# Fitting a helical minibinder to a bacterial zinc-binding protein

This site on a bacterial zinc-binding protein posed a mixed chemical problem: its helices and loops set nonpolar side chains among serines, glutamates and lysines. A binder had to cover the greasy patches without leaving the polar groups cut off from water and without partners.

Target sequence: MDKKIKVIPCSGIGKVFGLLARESVLKTVLELCPEKSETICLAYIVSGDEAVNEKIAKTRCITVDGCPKMCASKNVALAGGIVIEEIKVLDTVKEHKGKNFGSATHLDADGEVVVNEIAEKIAIIINEIN

Starting minibinder, 91 residues: SVIIIILRIRIKITLKRIRREVRKIAREVGGEESRRIIEYYEKKGNGDPSAIIWYIRKNKKIKKKLKKKIIRRLLRLLRELHILIEIITTA

Co-folded model of the target and the binder:
Amino acid sequence: MDKKIKVIPCSGIGKVFGLLARESVLKTVLELCPEKSETICLAYIVSGDEAVNEKIAKTRCITVDGCPKMCASKNVALAGGIVIEEIKVLDTVKEHKGKNFGSATHLDADGEVVVNEIAEKIAIIINEIN
Amino acid sequence: SVIIIILRIRIKITLKRIRREVRKIAREVGGEESRRIIEYYEKKGNGDPSAIIWYIRKNKKIKKKLKKKIIRRLLRLLRELHILIEIITTA
């Protein structure tokens, strides 16, 4: 019996890359793979919430980080999650040179393209590891 | 470490503030959307405040001026969470 895959974005909010991470995860878990995946707020994981950490421990997790500090990956692993994929927003962003993606609070059309690409990559991973 | 314990407590306090803020926002939006905002926050978003921002941005039934105010209020609280998470992650 397989539990839903946990897809966890970083908490980054000061730059557009954090928004790209959060929007990509939300598109994945709410639109593309709602039956196979769910997200959990990183703040609950970091704070040591017992109920949330029970959901994370020994479960398959995909992390999506918008900055090099890798807050989502590190904290999910510390909570006992099995990080099967670490997605870095900047890996996709580098394929869209010369583009602006919006701001920390608003995505433009180029940002929506990046969100779609990241979300579809995650959805492929989720569908392949059934 | 005492510092990490204090920071974790501050995260828990800020999360409770966000939950109260979401309930206030639901009341300000009112009508049918009030219940949908709470349901979305608690069930589909699993208490993730960014899920509410995502929902509000895409909701055509919420007036544009109110959307801006709501998103700004939530982002201030999310920035507090991010700072605390970053400190704990790099400590």
């Amino acid at each position: 019996m397989d539990k839903k895959i946990k897809v966890i974005p970083c908490s980054g909010i000061g730059k557009v890359f954090g928004l790209l991470a959060r929007e990509s995860v939300l598109k994945t878990v709410l639109e593309l793979c709602p039956e196979k995946s769910e997200t959990i707020c990183l703040a609950y994981i970091v704070s040591g919430d017992e109920a949330v950490n029970e959901k994370i421990a020994k479960t398959r997790c995909i992390t999506v980080d918008g900055c090099p500090k890798m807050c989502a990956s590190k904290n999910v692993a510390l909570a006992g999650g099995i990080v099967i994929e670490e997605i870095k927003v900047l890996d996709t962003v580098k394929e869209h040179k010369g583009k602006n993606f919006g701001s920390a609070t608003h995505l433009d059309a180029d940002g929506e393209v990046v969100v779609n690409e990241i979300a579809e990559k995650i959805a492929i991973i989720i569908n392949e590891i059934n | 470490s005492v510092i990490i314990i204090i920071l974790r407590i501050r995260i828990k306090i800020t999360l409770k503030r966000i939950r109260r803020e979401v309930r206030k926002i639901a009341r300000e939006v009112g009508g049918e959307e009030s219940r949908r905002i709470i349901e979305y926050y608690e069930k589909k978003g699993n208490g993730d405040p960014s899920a509410i921002i995502w929902y509000i941005r895409k909701n055509k039934k919420i007036k544009k001026k109110l959307k801006k105010k709501i998103i700004r209020r939530l982002l201030r609280l999310l920035r507090e969470l991010h700072i605390l998470i970053e400190i704990i992650t790099t400590a």

All structures were computed, and every verdict on binding came from a prediction of the interface, with nothing measured. In each round, a script made substitutions in the best binder so far, called the reference.

## Round 1: Ile11Leu + Leu15Glu

In binder helix 1, Ile11 rested on target Ala43, Val46 and Ser47, and Leu15 on Ala43 and Tyr44. The variant's predicted affinity came out far behind that of the reference. Leu11 kept the same partners, while Glu15 left Ala43 and hydrogen-bonded to Ser47. A carboxylate probably suited this nonpolar patch poorly, although neither substitution was tested alone.

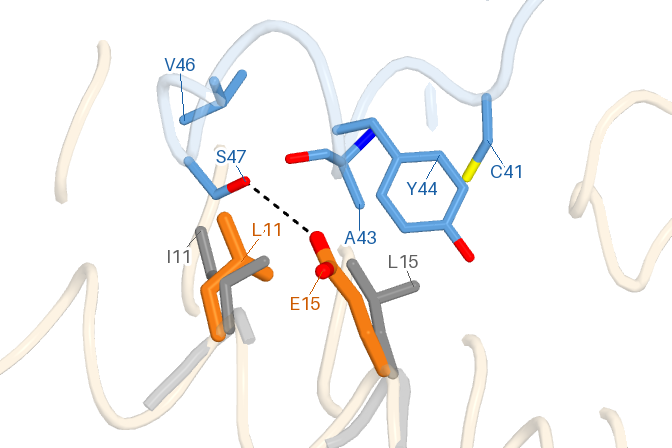
Ile11Leu + Leu15Glu, with old side chains in gray, new ones in orange, and target residues including Ala43, Tyr44 and Ser47 in blue. Here and below, any dashes link polar atoms that lie close in one sampled model; some don't hold up in repeat predictions, and the text doesn't count them.

## Round 2: Leu15Ser + Leu75Val

Binder Leu15 covered target Ala43 and Tyr44, and Leu75 in helix 4 met target Ile13 and Thr105. The variant showed reduced predicted binding. Val75 retained both partners, but Ser15 only grazed its own, suggesting that lost nonpolar cover at position 15 contributed.

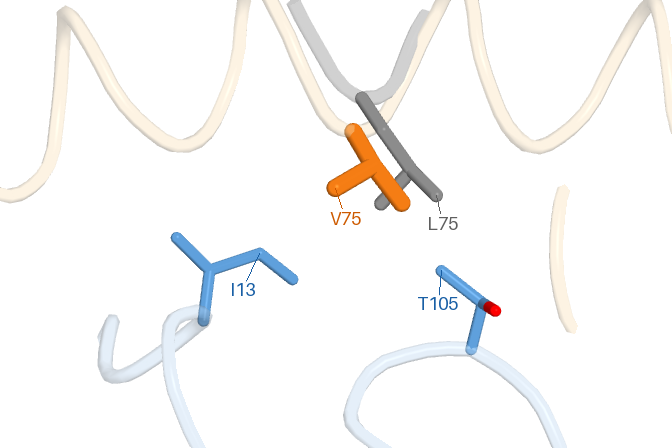
Leu75Val beside target Ile13 and Thr105.

## Round 3: Glu86Asp

Glu86 in binder helix 4 lay against target Lys69 and formed a salt bridge with it. With Glu86Asp in place, modelled binding stayed about level, and the reference stood. Aspartate kept both interactions, so the shorter acid apparently reached far enough.

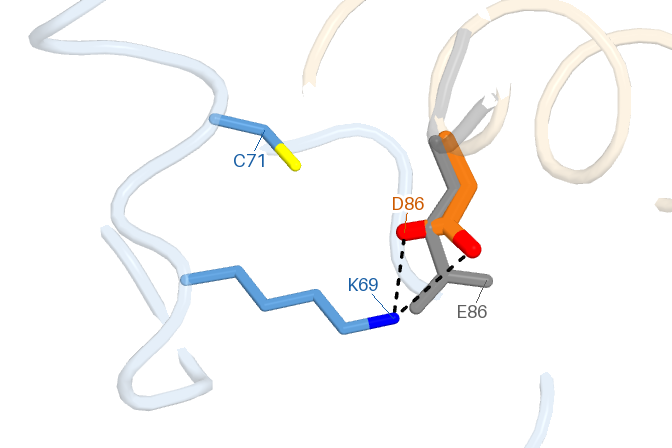
Glu86Asp beside target Lys69 and Cys71.

## Round 4: Ser50Ile + Thr90Gln

Ser50 in binder helix 3 brushed target Arg22 and Leu26, while Thr90 in helix 4 leaned on target Lys69. Computed affinity showed no real departure from the reference. Ile50 settled against Arg22, Gln90 nearly left Lys69, and several contacts shifted elsewhere. Gains and losses may have cancelled, and the pair was not kept.

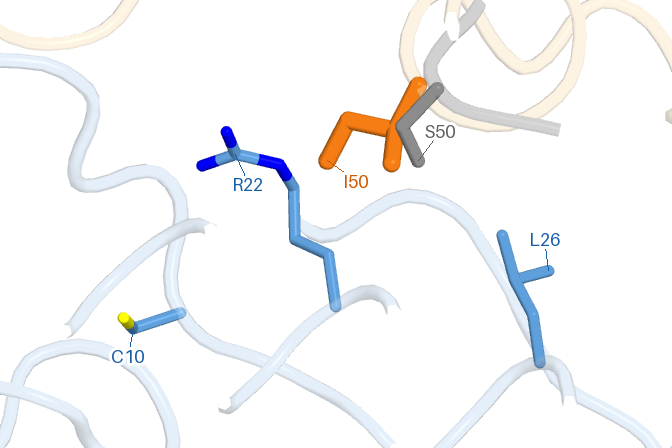
Ser50Ile beside target Arg22 and Leu26.

## Round 5: Leu15Tyr + Arg57Gly

Binder Leu15 sat on target Ala43 and Tyr44, and Arg57 in helix 3 formed salt bridges with target Glu23 and Glu112. When introduced together, the substitutions greatly impaired predicted binding. Tyr15 traded Ala43 for target Cys41, and Gly57 lost both bridges. Either change could have been costly, and glycine also tends to destabilize helices.

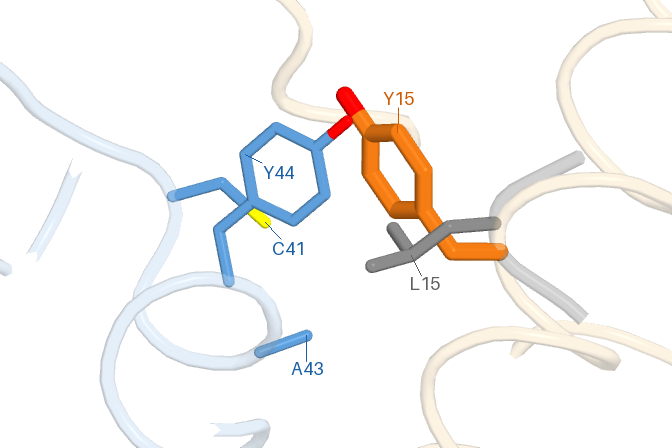
Leu15Tyr beside target Cys41, Ala43 and Tyr44.

## Round 6: Asn46Trp + Ile85Val

Asn46, in a binder loop, hydrogen-bonded to target Glu38 and the Thr39 backbone; Ile85 in helix 4 touched target Leu42, Ala43 and Val46. Predicted affinity came out roughly even with the reference, which was retained. Trp46 reached target Val52 and Lys55, perhaps offsetting the lost hydrogen bonds. Val85 kept Leu42 and Ala43 but exchanged Val46 for target Ser11.

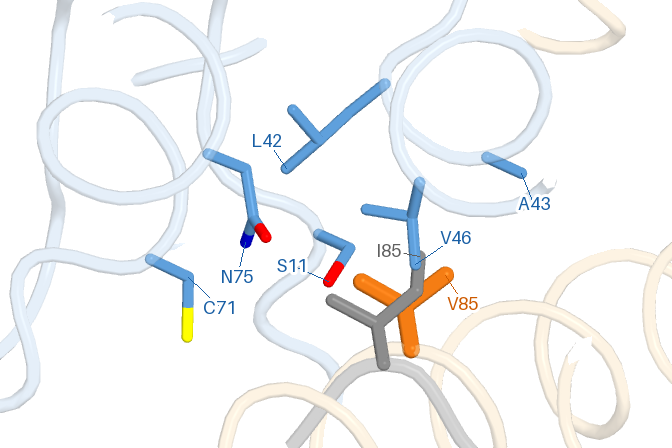
Ile85Val beside target Ser11, Leu42, Ala43 and Val46.

## Round 7: Arg8Tyr + Leu15Lys

Arg8 in binder helix 1 hydrogen-bonded to the target's Val46 backbone and touched Ser47, while Leu15 met target Ala43 and Tyr44. The variant showed sharply reduced binding in the prediction. Tyr8 lost the hydrogen bond, and Lys15 left Ala43 while gaining a salt bridge to target Asp49. Loss of Ala43 packing was again a plausible cause, though not an isolated one.

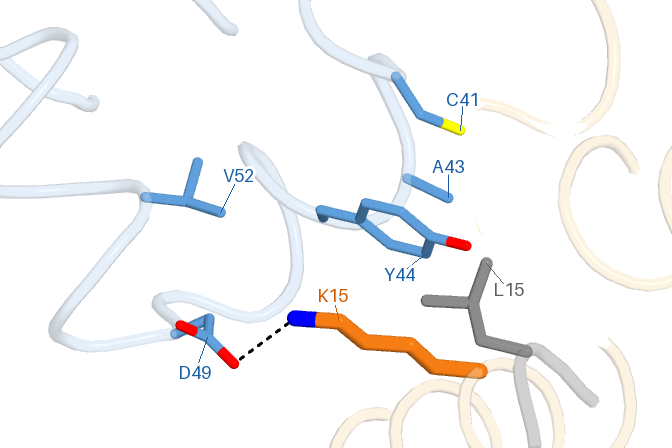
Leu15Lys beside target Ala43, Tyr44 and Asp49.

## Round 8: Arg8Lys

Binder Arg8, with its Ser47 contact and hydrogen bond to the target's Val46 backbone, was now replaced alone. With Arg8Lys in place, predicted binding rose, and this variant replaced the starting design as the reference. Lys8 stayed on Ser47 without the hydrogen bond, so the contacts did not explain the gain.

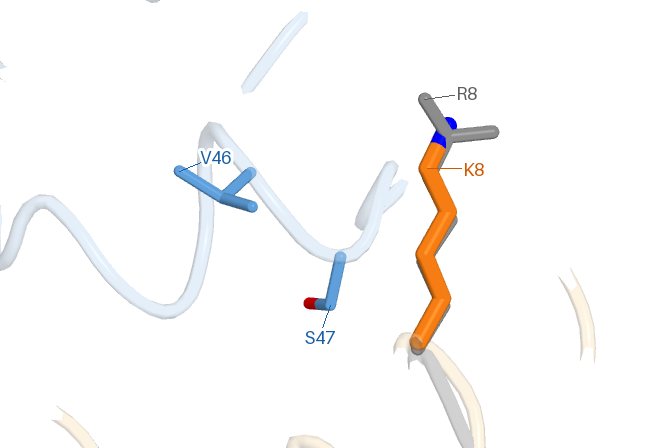
Arg8Lys beside target Val46 and Ser47.

## Round 9: Ile11Tyr + Ser50Lys

Binder Ile11 lay on target Ala43, Val46 and Ser47, and Ser50 skimmed target Arg22 and Leu26. Computed affinity declined steeply from the reference. The binder could not be placed reliably, leaving the new contacts unknown. Tyrosine may have been too bulky, or lysine may have been repelled by Arg22.

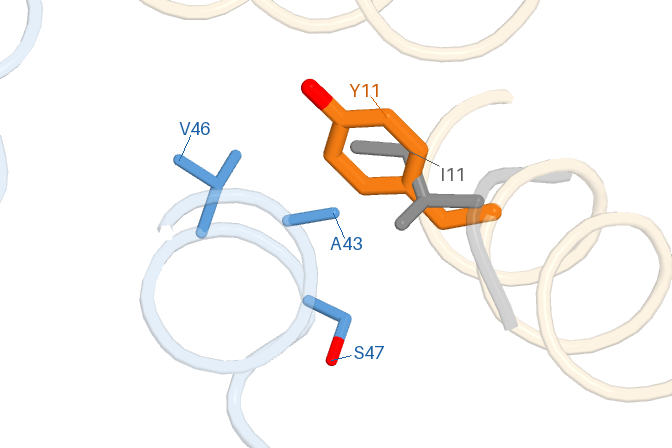
Ile11Tyr with target Ala43, Val46 and Ser47.

## Round 10: Lys44Gln + Arg79His

Lys44 in binder helix 2 just reached target Leu30, and Arg79 in helix 4 rested on target Ile13. Introducing the pair had no appreciable effect on predicted binding, and it was not carried forward. Both contacts persisted, suggesting that neither needed a positive charge.

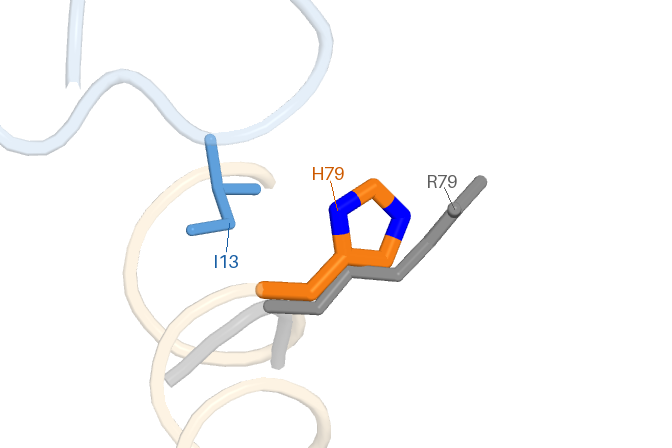
Arg79His beside target Ile13.

## Round 11: Lys12Arg

Lys12 in binder helix 1 touched target Ser47. The variant's expected affinity came out about even with the reference, so lysine stayed. Arg12 added a hydrogen bond to the Ser47 backbone, which may merely have replaced one to water.

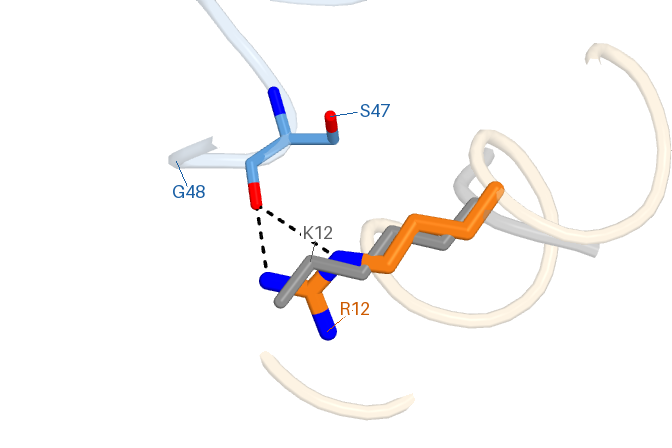
Lys12Arg beside target Ser47 and Gly48.

## Round 12: Asn46Phe + Ile85Leu

In this reference, binder Asn46 hydrogen-bonded to the target's Thr39 backbone, and Ile85 met target Leu42, Ala43 and Val46. The variant showed weaker modelled binding. Phe46 lay against target Glu38 and Thr39 without that bond, Leu85 lost Leu42, and binder His82 lost a hydrogen bond to target Ser11. Since valine had kept Leu42, position 85 may prefer a β-branched side chain, though Phe46 could share the blame.

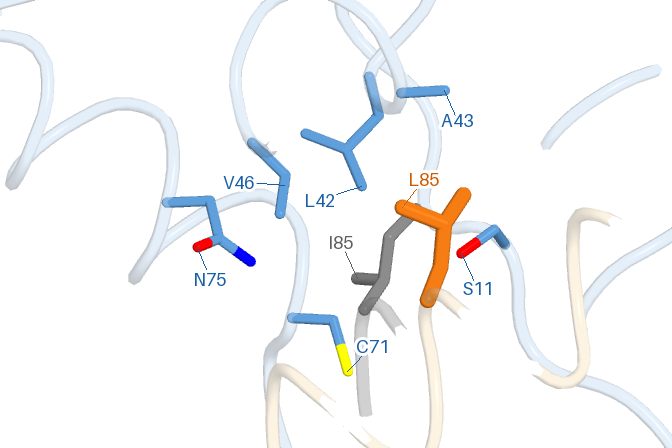
Ile85Leu beside target Leu42, Ala43 and Val46.

## Round 13: Lys24Arg + Arg57Lys

Lys24 in binder helix 1 had no lasting target contact, while Arg57 paired with target Glu23. With both substitutions in place, predicted binding rose, making this the reference. Lys57 kept the salt bridge and added a hydrogen bond to the target's Thr105 backbone; binder Gly47 and Pro49 also engaged target Tyr44 and Cys41, respectively. Arg24 found no partner, but its contribution could not be separated.

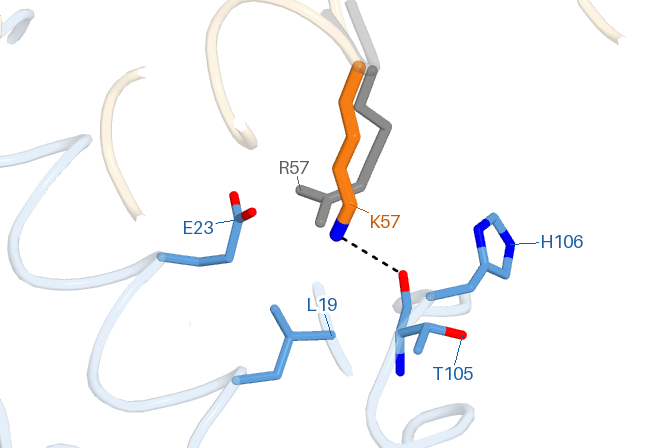
Arg57Lys beside target Glu23 and Thr105.

## Round 14: Lys58Arg

Lys58 in binder helix 3 made no consistent contact with the target. Computed affinity improved over the reference, and the substitution was kept. Arg58 took over the salt bridge to target Glu23 from Lys57, while the recent Gly47 and Pro49 contacts disappeared. Arginine's longer reach and broad guanidinium group probably suited this carboxylate.

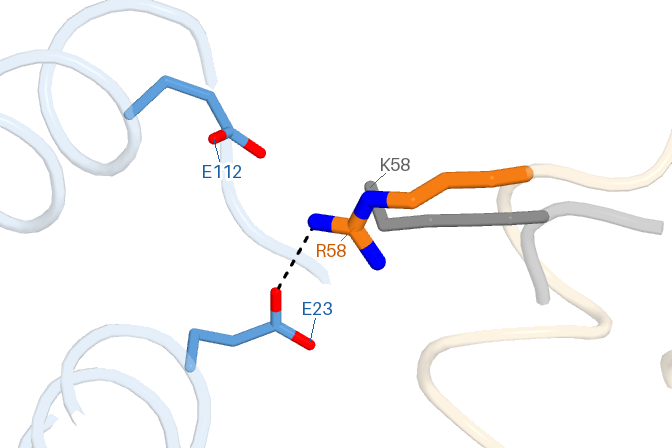
Lys58Arg beside target Glu23 and Glu112.

## Round 15: His82Tyr

His82 in binder helix 4 nestled against target loop residues Ser11, Gly12 and Ile13, hydrogen-bonding to the serine's side chain and backbone. When introduced, His82Tyr impaired predicted binding. Tyr82 reached target Arg22 but lost Gly12 and the hydrogen bonds, and binder Leu75 and Leu78 came off Ile13. The larger ring apparently could not reproduce histidine's polar fit.

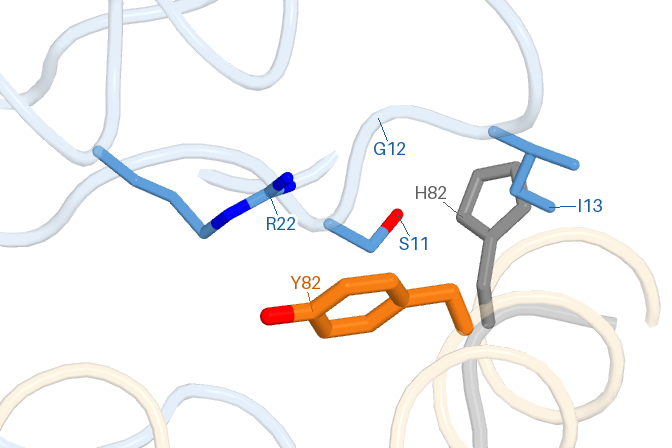
His82Tyr beside target Ser11, Gly12, Ile13 and Arg22.

## Round 16: Ile13Arg + Lys63Ser

Neither the binder's own Ile13, in helix 1, nor its loop residue Lys63 touched the target steadily. The variant's predicted affinity came out ahead of the reference, and both substitutions were kept. Neither new residue engaged the target, although binder Asn46 gained a backbone-to-backbone hydrogen bond with target Cys41. The effect may have been indirect, and the contacts left its cause unclear.

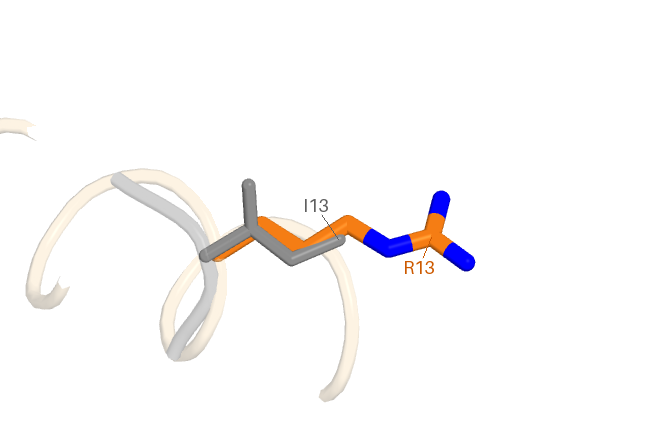
Ile13Arg, with no target residue near enough to draw.

## The resulting design

The best design carried Arg8Lys + Ile13Arg + Lys24Arg + Arg57Lys + Lys58Arg + Lys63Ser. Its interface was modelled with confidence, and its predicted binding was far better than at the start.

Final sequence: SVIIIILKIRIKRTLKRIRREVRRIAREVGGEESRRIIEYYEKKGNGDPSAIIWYIKRNKKISKKLKKKIIRRLLRLLRELHILIEIITTA

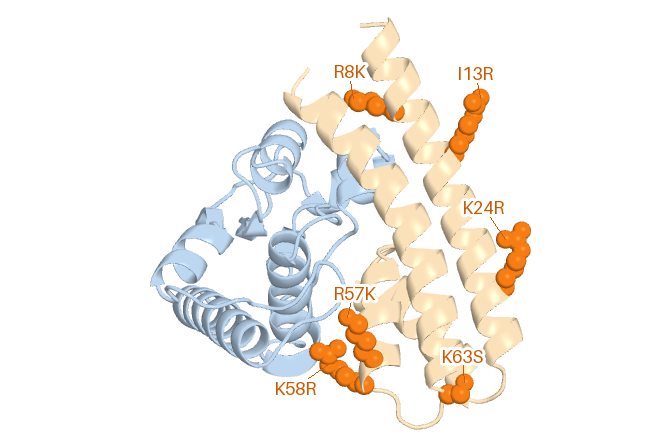
The final complex, with the target in pale blue, the binder in pale orange, and side chains that differ from the start as orange spheres.

## What the predictions favored

The predictions favored aliphatic side chains at binder positions 11, 15 and 85, over the target helix bearing Leu42, Ala43, Tyr44 and Val46. Binder Leu75 and Leu78 covered target Ile13, and binder Tyr40 and Trp54 covered target Leu30. The favored polar pairings were histidine at binder position 82 with target Ser11, lysine at 57 with the Thr105 backbone, arginine at 58 with Glu23, and either acid at 86 with Lys69.

The predictions disfavored tyrosine at binder position 82. On the weaker evidence of paired substitutions, they also argued against charged, small polar or aromatic residues at 15, glycine at 57, Ile11Tyr + Ser50Lys, and Asn46Phe + Ile85Leu. Every predicted gain left the binder's nonpolar interface residues in place and came from changes around them or away from the interface.